A minibinder against gamma-glutamylcyclotransferase

We start with a 69-residue minibinder, modelled against one face of gamma-glutamylcyclotransferase from Polycladospora coralii.

Target sequence: MLYFAYGSCMDEKSFAETVGMNHFTTLGRAVLSDYTLVFNWCSQKSGTGVADIIPKPDEWMEGVLYQLDDLALPPLDRREGVHEGIYYRKRIQVKYNHQDLKVMTYSVVNKSDQEIKPSVSYLQKIYNGTKKHLSPIYLQKLVEKWEKQFGISSFRG

Starting design: MIRIIVPDLPLSEEEPAFDRIEADFEARGAAAGEEVEEIRYGLLTDPDAPDAHIREWYVEATFRPAPPQ

The two are predicted to dock like this:
């Protein structure tokens, strides 16, 4: 199964702790057109926003495409709280190496109308994954957006 | 909105089953002059059985009017 990660799962070390190093391959950067990254669900544990995607015409975003074996799926669903109704599986079309691919991702079940400020540590994970795997133009787009929206502008690395 | 309940599937059967369900939802929408807006794949939760041993998938579609051709 092909999986598009756009949040903390883009950090391969964190992802490997969830699914096991032998159950995925990192393919690289993929582009999702007509969507934007938002933080529209409040974690009850932290009181801070978590990442989601929503349709937005003429916008684009990037993520890391993984090839998963079947044994990666149950622990990944559990991390995303599919059992608890936090995220659901969604199938989307992304562009990878100039090819349109139908892939799986996760999206928030109960979306808030207003975004909730994420923690700096959560944004740092997205920053790290974006810097490692994604385009510099997309990284700049994210950092500028987060500074304007949340007043967060300092990242390590 | 249409929701169906799917028994717990072997992992190797999930993708083929979901492909067939998507095609069925697309056909149902077209018959009604609608297109699929979104399809969600989630687990039914049972508050009395939080263990995943007998959980079932729900697959649900929302629809919107088809654009003019």

The binder meets the target mainly with its first helix and second strand. On the helix, L11 rests against the target's D70 and P74, E14 forms a salt bridge with R89, and E15, D19 and E22 all pair with R91. E22 also reaches K102.

On the strand, the binder's E38 pairs with the target's K90 and hydrogen-bonds to Y88. R40 lies against Y88 and bonds to the backbone of V109, while Y41 makes a backbone-to-backbone hydrogen bond with R89. Farther along, the binder's L43, T45 and W57 cover a patch formed by the target's V82, H83 and R89.

Every structure and outcome here comes from computer prediction, with nothing measured in an assay. In each round we mutate the best design so far, called the parent, and compare the result with it.

1. E14F+E38I is predicted to be severely damaging. In the parent, these glutamates pair with the target's R89 and K90, and E38 also bonds to Y88. Phenylalanine and isoleucine can do neither job, and the variant finds no reliable placement on the target. Lost charge pairing is a likely cause, though we cannot divide the blame between the mutations.

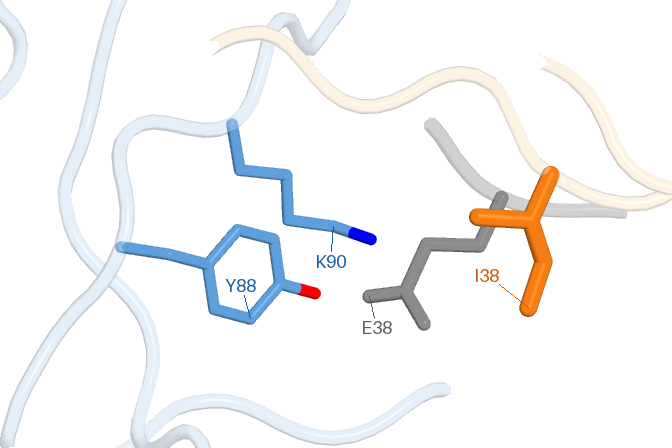
E38I beside the target's Y88 and K90, with the old side chain in gray, the new one in orange and target residues in blue. Throughout, dashed lines are the polar contacts of just the one model drawn; the description keeps to bonds found in a majority of the models.

2. H53R is predicted to be tolerated, with no real change. Neither histidine nor arginine at this loop position keeps a lasting contact with the target. Elsewhere, the binder's E38 settles against K90, while E15 loses its salt bridge to R91 and Y41 no longer leans on that arginine. With nothing gained overall, we keep the parent.

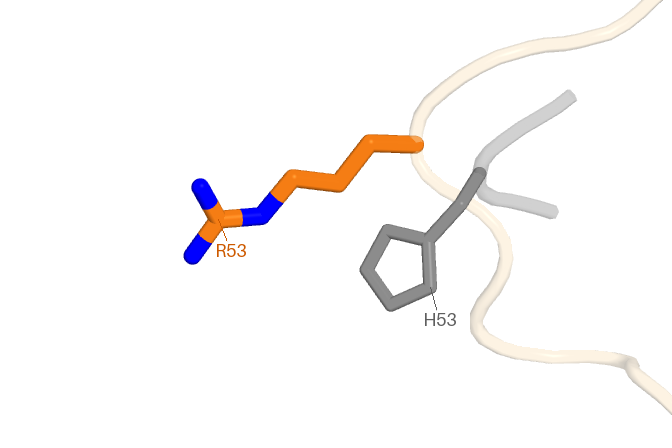
H53R, with no target residue near enough to be drawn.

3. E22Q+E38W underperforms in silico by a wide margin. Glutamine keeps roughly the shape of E22 but lacks the charge that paired with the target's R91 and K102. Tryptophan puts a bulky ring where E38 met Y88 and K90. The complex becomes too uncertain for us to read new contacts, and either mutation could be responsible.

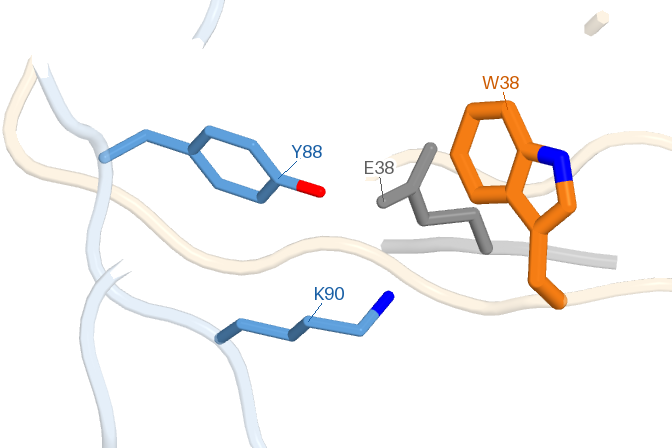
E38W with the target's Y88 and K90.

4. E22R brings a large predicted loss. The parent's glutamate sits between the target's R91 and K102, both positively charged, and arginine brings another positive charge to that spot. No dependable binding arrangement emerges. We can infer that trading attraction for repulsion is costly here.

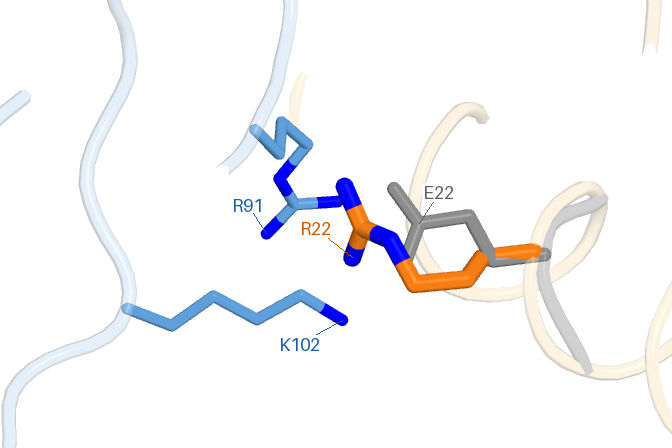
E22R near the target's R91 and K102, with the variant laid onto the parent's pose.

5. E22L is expected to reduce affinity. Leucine could in principle lie along the hydrocarbon stem of the target's R91, as the glutamate does, but it cannot form salt bridges with R91 or K102. The binder's placement is again uncertain. This suggests that avoiding repulsion is not enough, and that the negative charge itself contributes.

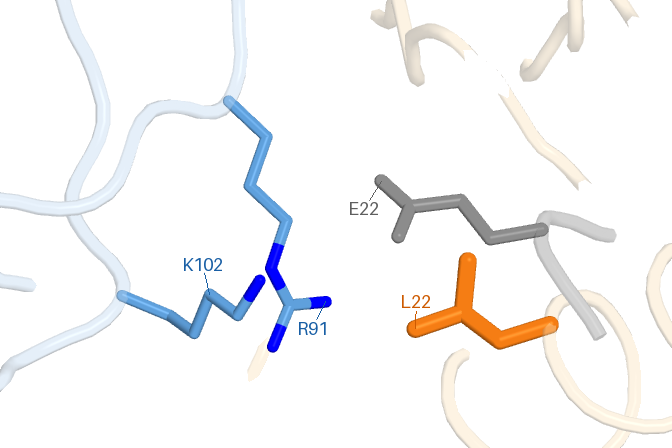
E22L with the target's R91 and K102.

6. L11M+R55P comes out level with the parent in silico. Methionine, another flexible hydrophobic residue, rests on the target's D70 and P74 just as leucine does. Loop position 55 only grazes H83, whether it holds arginine or proline. The binder's E15 again loses its salt bridge to R91 at no overall cost, so that pairing looks dispensable. The parent stays.

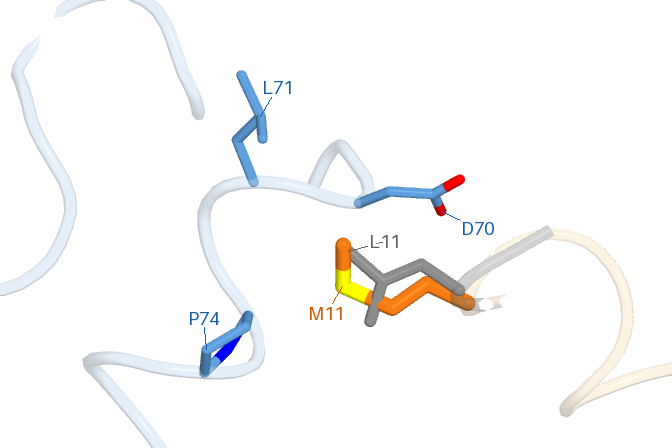
L11M with the target's D70, L71 and P74.

7. E14P is predicted to be damaging. The mutation removes the carboxylate that pairs with the target's R89, and the variant has no well-defined position on the target. Proline also restricts the backbone and can disturb a helix, so this round alone cannot separate an effect of charge from one of shape.

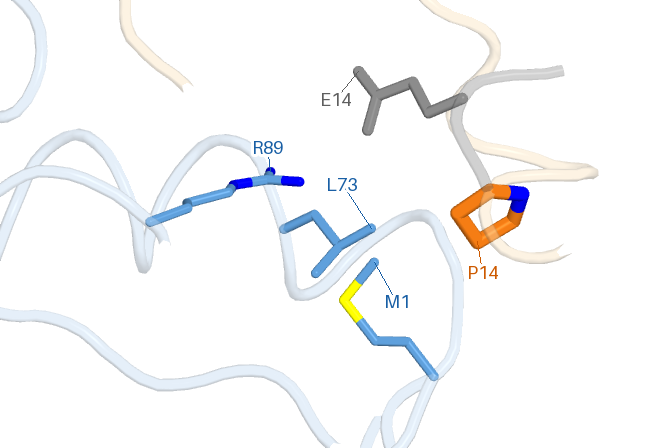
E14P with the target's M1, L73 and R89.

8. D19E+E38A is expected to reduce affinity sharply. Position 19, which pairs with the target's R91, keeps its charge but grows longer. Position 38 shrinks to a methyl group that cannot bond to Y88 or K90. The prediction yields no trustworthy complex. E38A is the more drastic change chemically, but we cannot clear D19E.

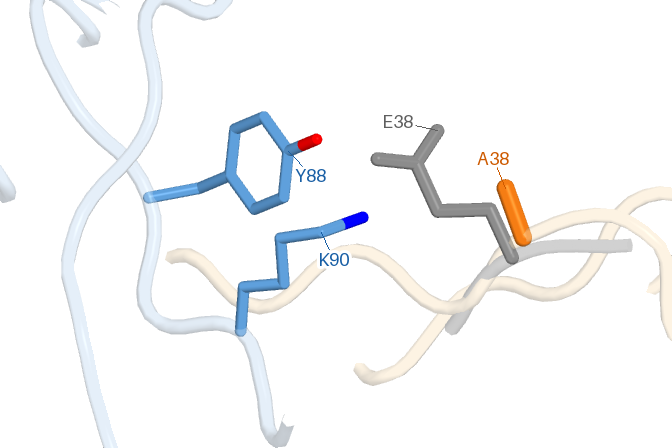
E38A near the target's Y88 and K90, with the variant laid onto the parent's pose.

9. E14M gives a large predicted loss. Methionine is comfortable in a helix and similar to glutamate in length, yet it cannot make the salt bridge to the target's R89, and the binder's placement becomes unreliable. Both single mutations at position 14 remove the charge and both do harm, which points to that salt bridge as the feature that matters.

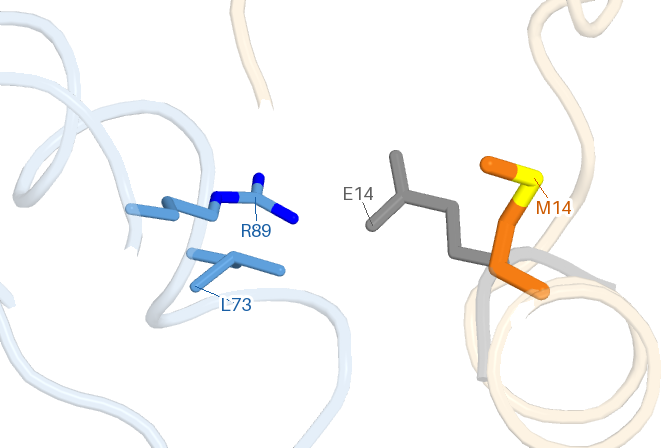
E14M with the target's L73 and R89.

10. E38D is predicted to be advantageous. The shorter aspartate keeps the hydrogen bond to the target's Y88 and the salt bridge to K90, although it no longer lies against the tyrosine ring. On the binder's helix, L11 now reaches L73 and F18 rests on R91. The gain may come from a slightly different seating that preserves the charge pair. We carry E38D forward into the new parent.

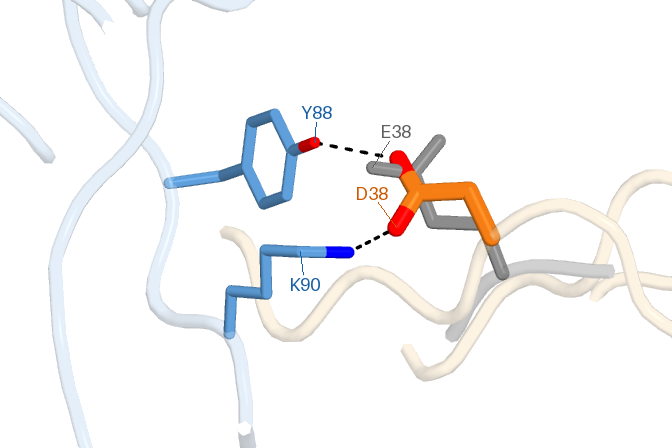
E38D with the target's Y88 and K90.

11. F18L+D38N underperforms the new parent in silico. Leucine still touches the target's R91, and asparagine hydrogen-bonds to Y88 and K90, but the salt bridge is gone. The binder shifts, so that its I39 pairs with the backbone of R91 while R40 releases V109 and L43 leaves V82. A neutral amide may be a poor substitute for the acid, though the smaller side chain at position 18 could also contribute.

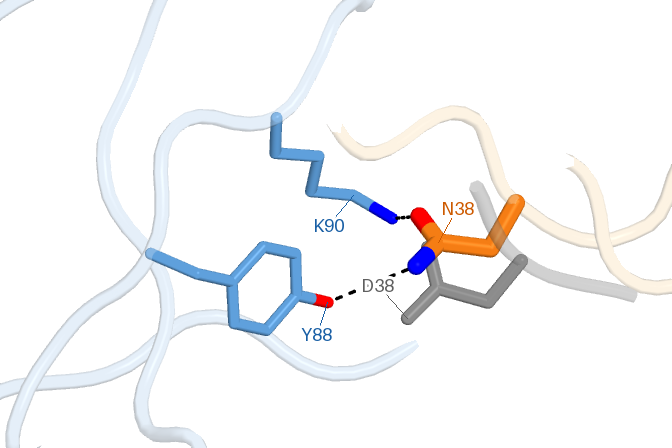
D38N with the target's Y88 and K90.

12. R40Q+L43F is a predicted loss. Glutamine stays against the target's Y88 but lacks arginine's hydrogen bond to the V109 backbone. Phenylalanine covers V82 and H83 as leucine does. The binder's E15 picks up contacts with M1 and R89, while L11 slips off L73 and both F18 and E22 lose their packing on R91. Changes on the strand thus seem to be felt across the helix.

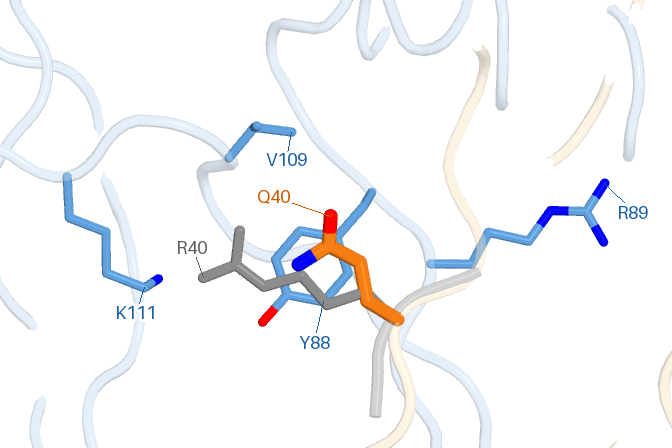
R40Q with the target's Y88, R89, V109 and K111.

13. R40Q alone is also expected to reduce affinity. Contact with the target's Y88 remains, the bond to V109 disappears, and the binder's L11 again leaves L73. This mutation is therefore enough to produce a loss without L43F. Arginine's length and its hydrogen-bond donors probably let it reach a backbone carbonyl that glutamine misses.

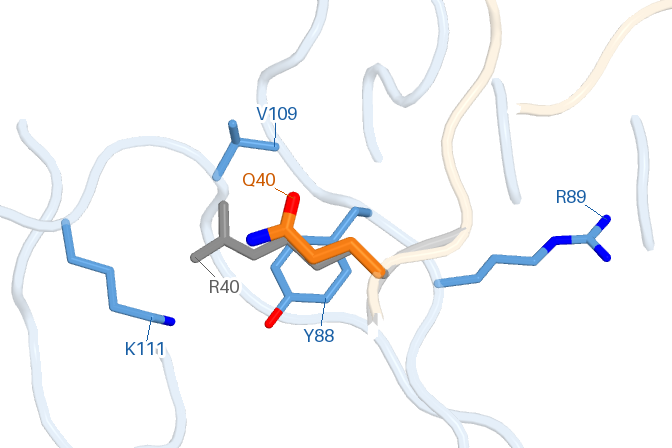
R40Q as a single mutation, with the target's Y88, R89, V109 and K111.

14. R40Y is predicted to be damaging. The new ring lies against the target's Y88, but it too makes no bond to V109. Fresh contacts appear, including a salt bridge from the binder's R55 to D77, while the helix loses packing on L73 and R91. Every replacement tried at position 40 keeps Y88 and loses V109, so the backbone hydrogen bond is the likely reason arginine does better.

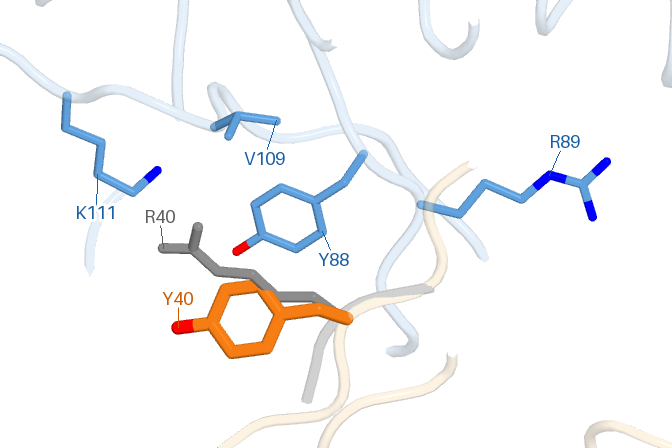
R40Y with the target's Y88, R89, V109 and K111.

15. P16A outperforms the parent in silico by a large margin. Neither residue makes sustained contact with the target, so the effect appears indirect. The new contacts arise in another part of the binder, where L44 and T45 form backbone hydrogen bonds to the target's H83 and D48 pairs with R78. Alanine favors a helix and restores the backbone NH that proline lacks, which may help the binder sit better. P16A joins E38D in the parent.

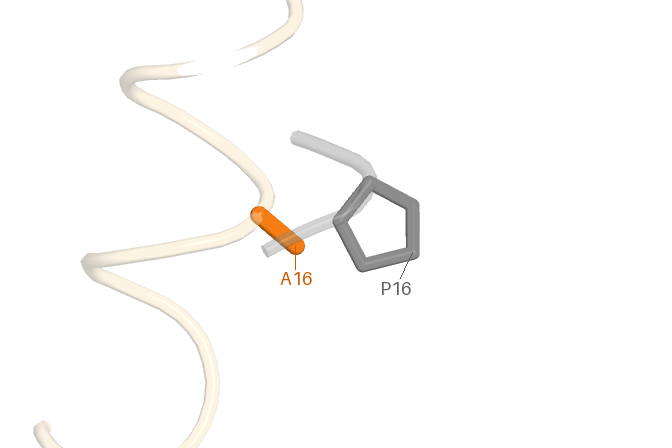
P16A, with the old binder laid onto the new pose and no target residue close enough to be drawn.

16. E22S is predicted to be highly damaging. Small, neutral serine only brushes the target's R91, and the salt bridges to R91 and K102 vanish. The binder's L44, T45 and P47 also lose their contacts with H83, although W57 gains one with V82. As with arginine and leucine, the simplest reading is that this position needs an acid.

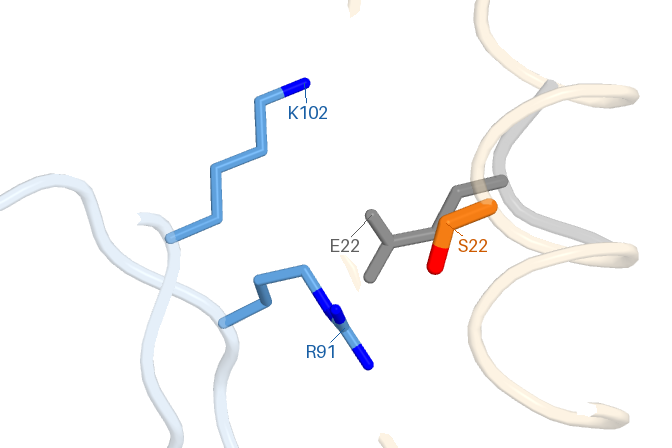
E22S with the target's R91 and K102.

17. E22D+D38E is expected to enhance affinity. Aspartate at position 22 keeps the salt bridges to the target's R91 and K102, and now lies against K102 instead of R91. Position 38 returns to its original glutamate, retaining its bonds to Y88 and K90 and resting against both. The backbone bonds from the binder's L44 and T45 to H83 are lost, so they are evidently not required for a good outcome. We cannot credit either mutation alone, and both go into the parent.

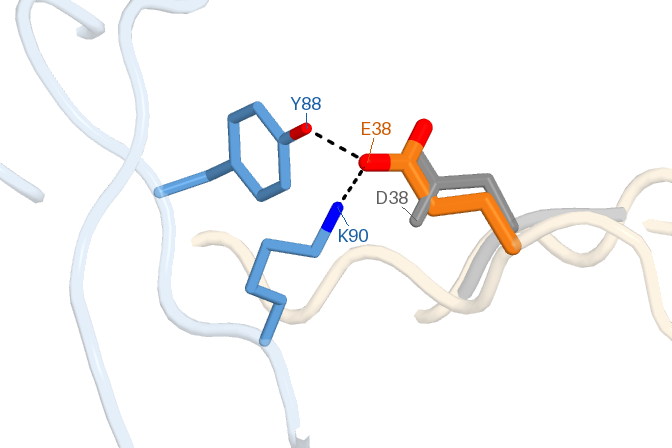
D38E with the target's Y88 and K90.

18. E15R+E26D produces a large predicted loss. Position 15, which touches the target's M1 in the parent, now forms a salt bridge with D70. Position 26 keeps its pairing with K102 and adds R91. However, the binder shifts, with D19 losing R91, D22 losing K102 and L11 leaving L73. The new salt bridges seem to come at the expense of established ones, and either mutation could drive the move.

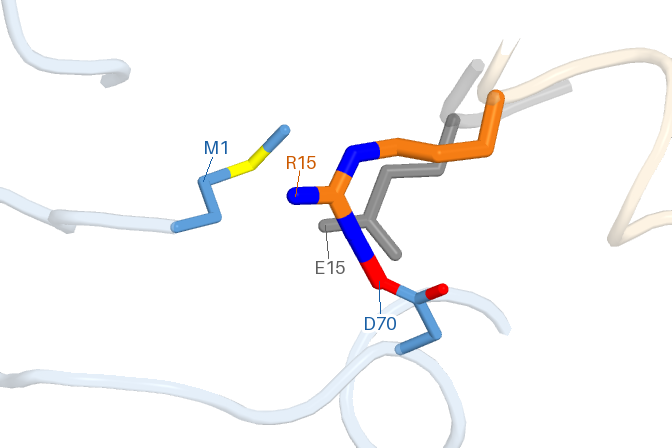
E15R near the target's M1 and D70, with the old binder laid onto the new pose.

The best design overall is the one from round 17. It differs from the start by P16A+E22D, far outperforms it in silico, and has a confidently predicted interface.

Final design: MIRIIVPDLPLSEEEAAFDRIDADFEARGAAAGEEVEEIRYGLLTDPDAPDAHIREWYVEATFRPAPPQ

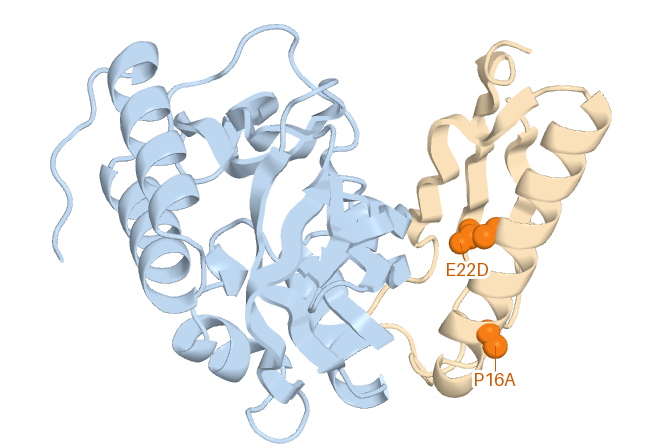
The whole final complex, with the target in pale blue, the binder in pale orange and the side chains that differ from the start as orange spheres.

So what does this target want from a binder? The predictions favor acids facing its basic strand residues: binder position 14 against R89, position 22 between R91 and K102, and position 38 beside K90 and Y88. The evidence is most direct at 14 and 22, since 38 only loses its charge alongside another mutation. Both aspartate and glutamate serve at 22 and 38, and the better length may depend on the rest of the design. The binder's D19 and E26 complete this acidic surface.

Along the binder's strand, the predictions favor arginine at 40, which reaches the target's V109 backbone, next to the backbone pairing of Y41 with R89. Hydrophobic side chains at 11, 43 and 57 supply the packing, and alanine is preferred to proline at helix position 16. The changes to avoid are neutralizing or reversing the central acids, giving up the bond to V109, and adding salt bridges that displace the existing ones.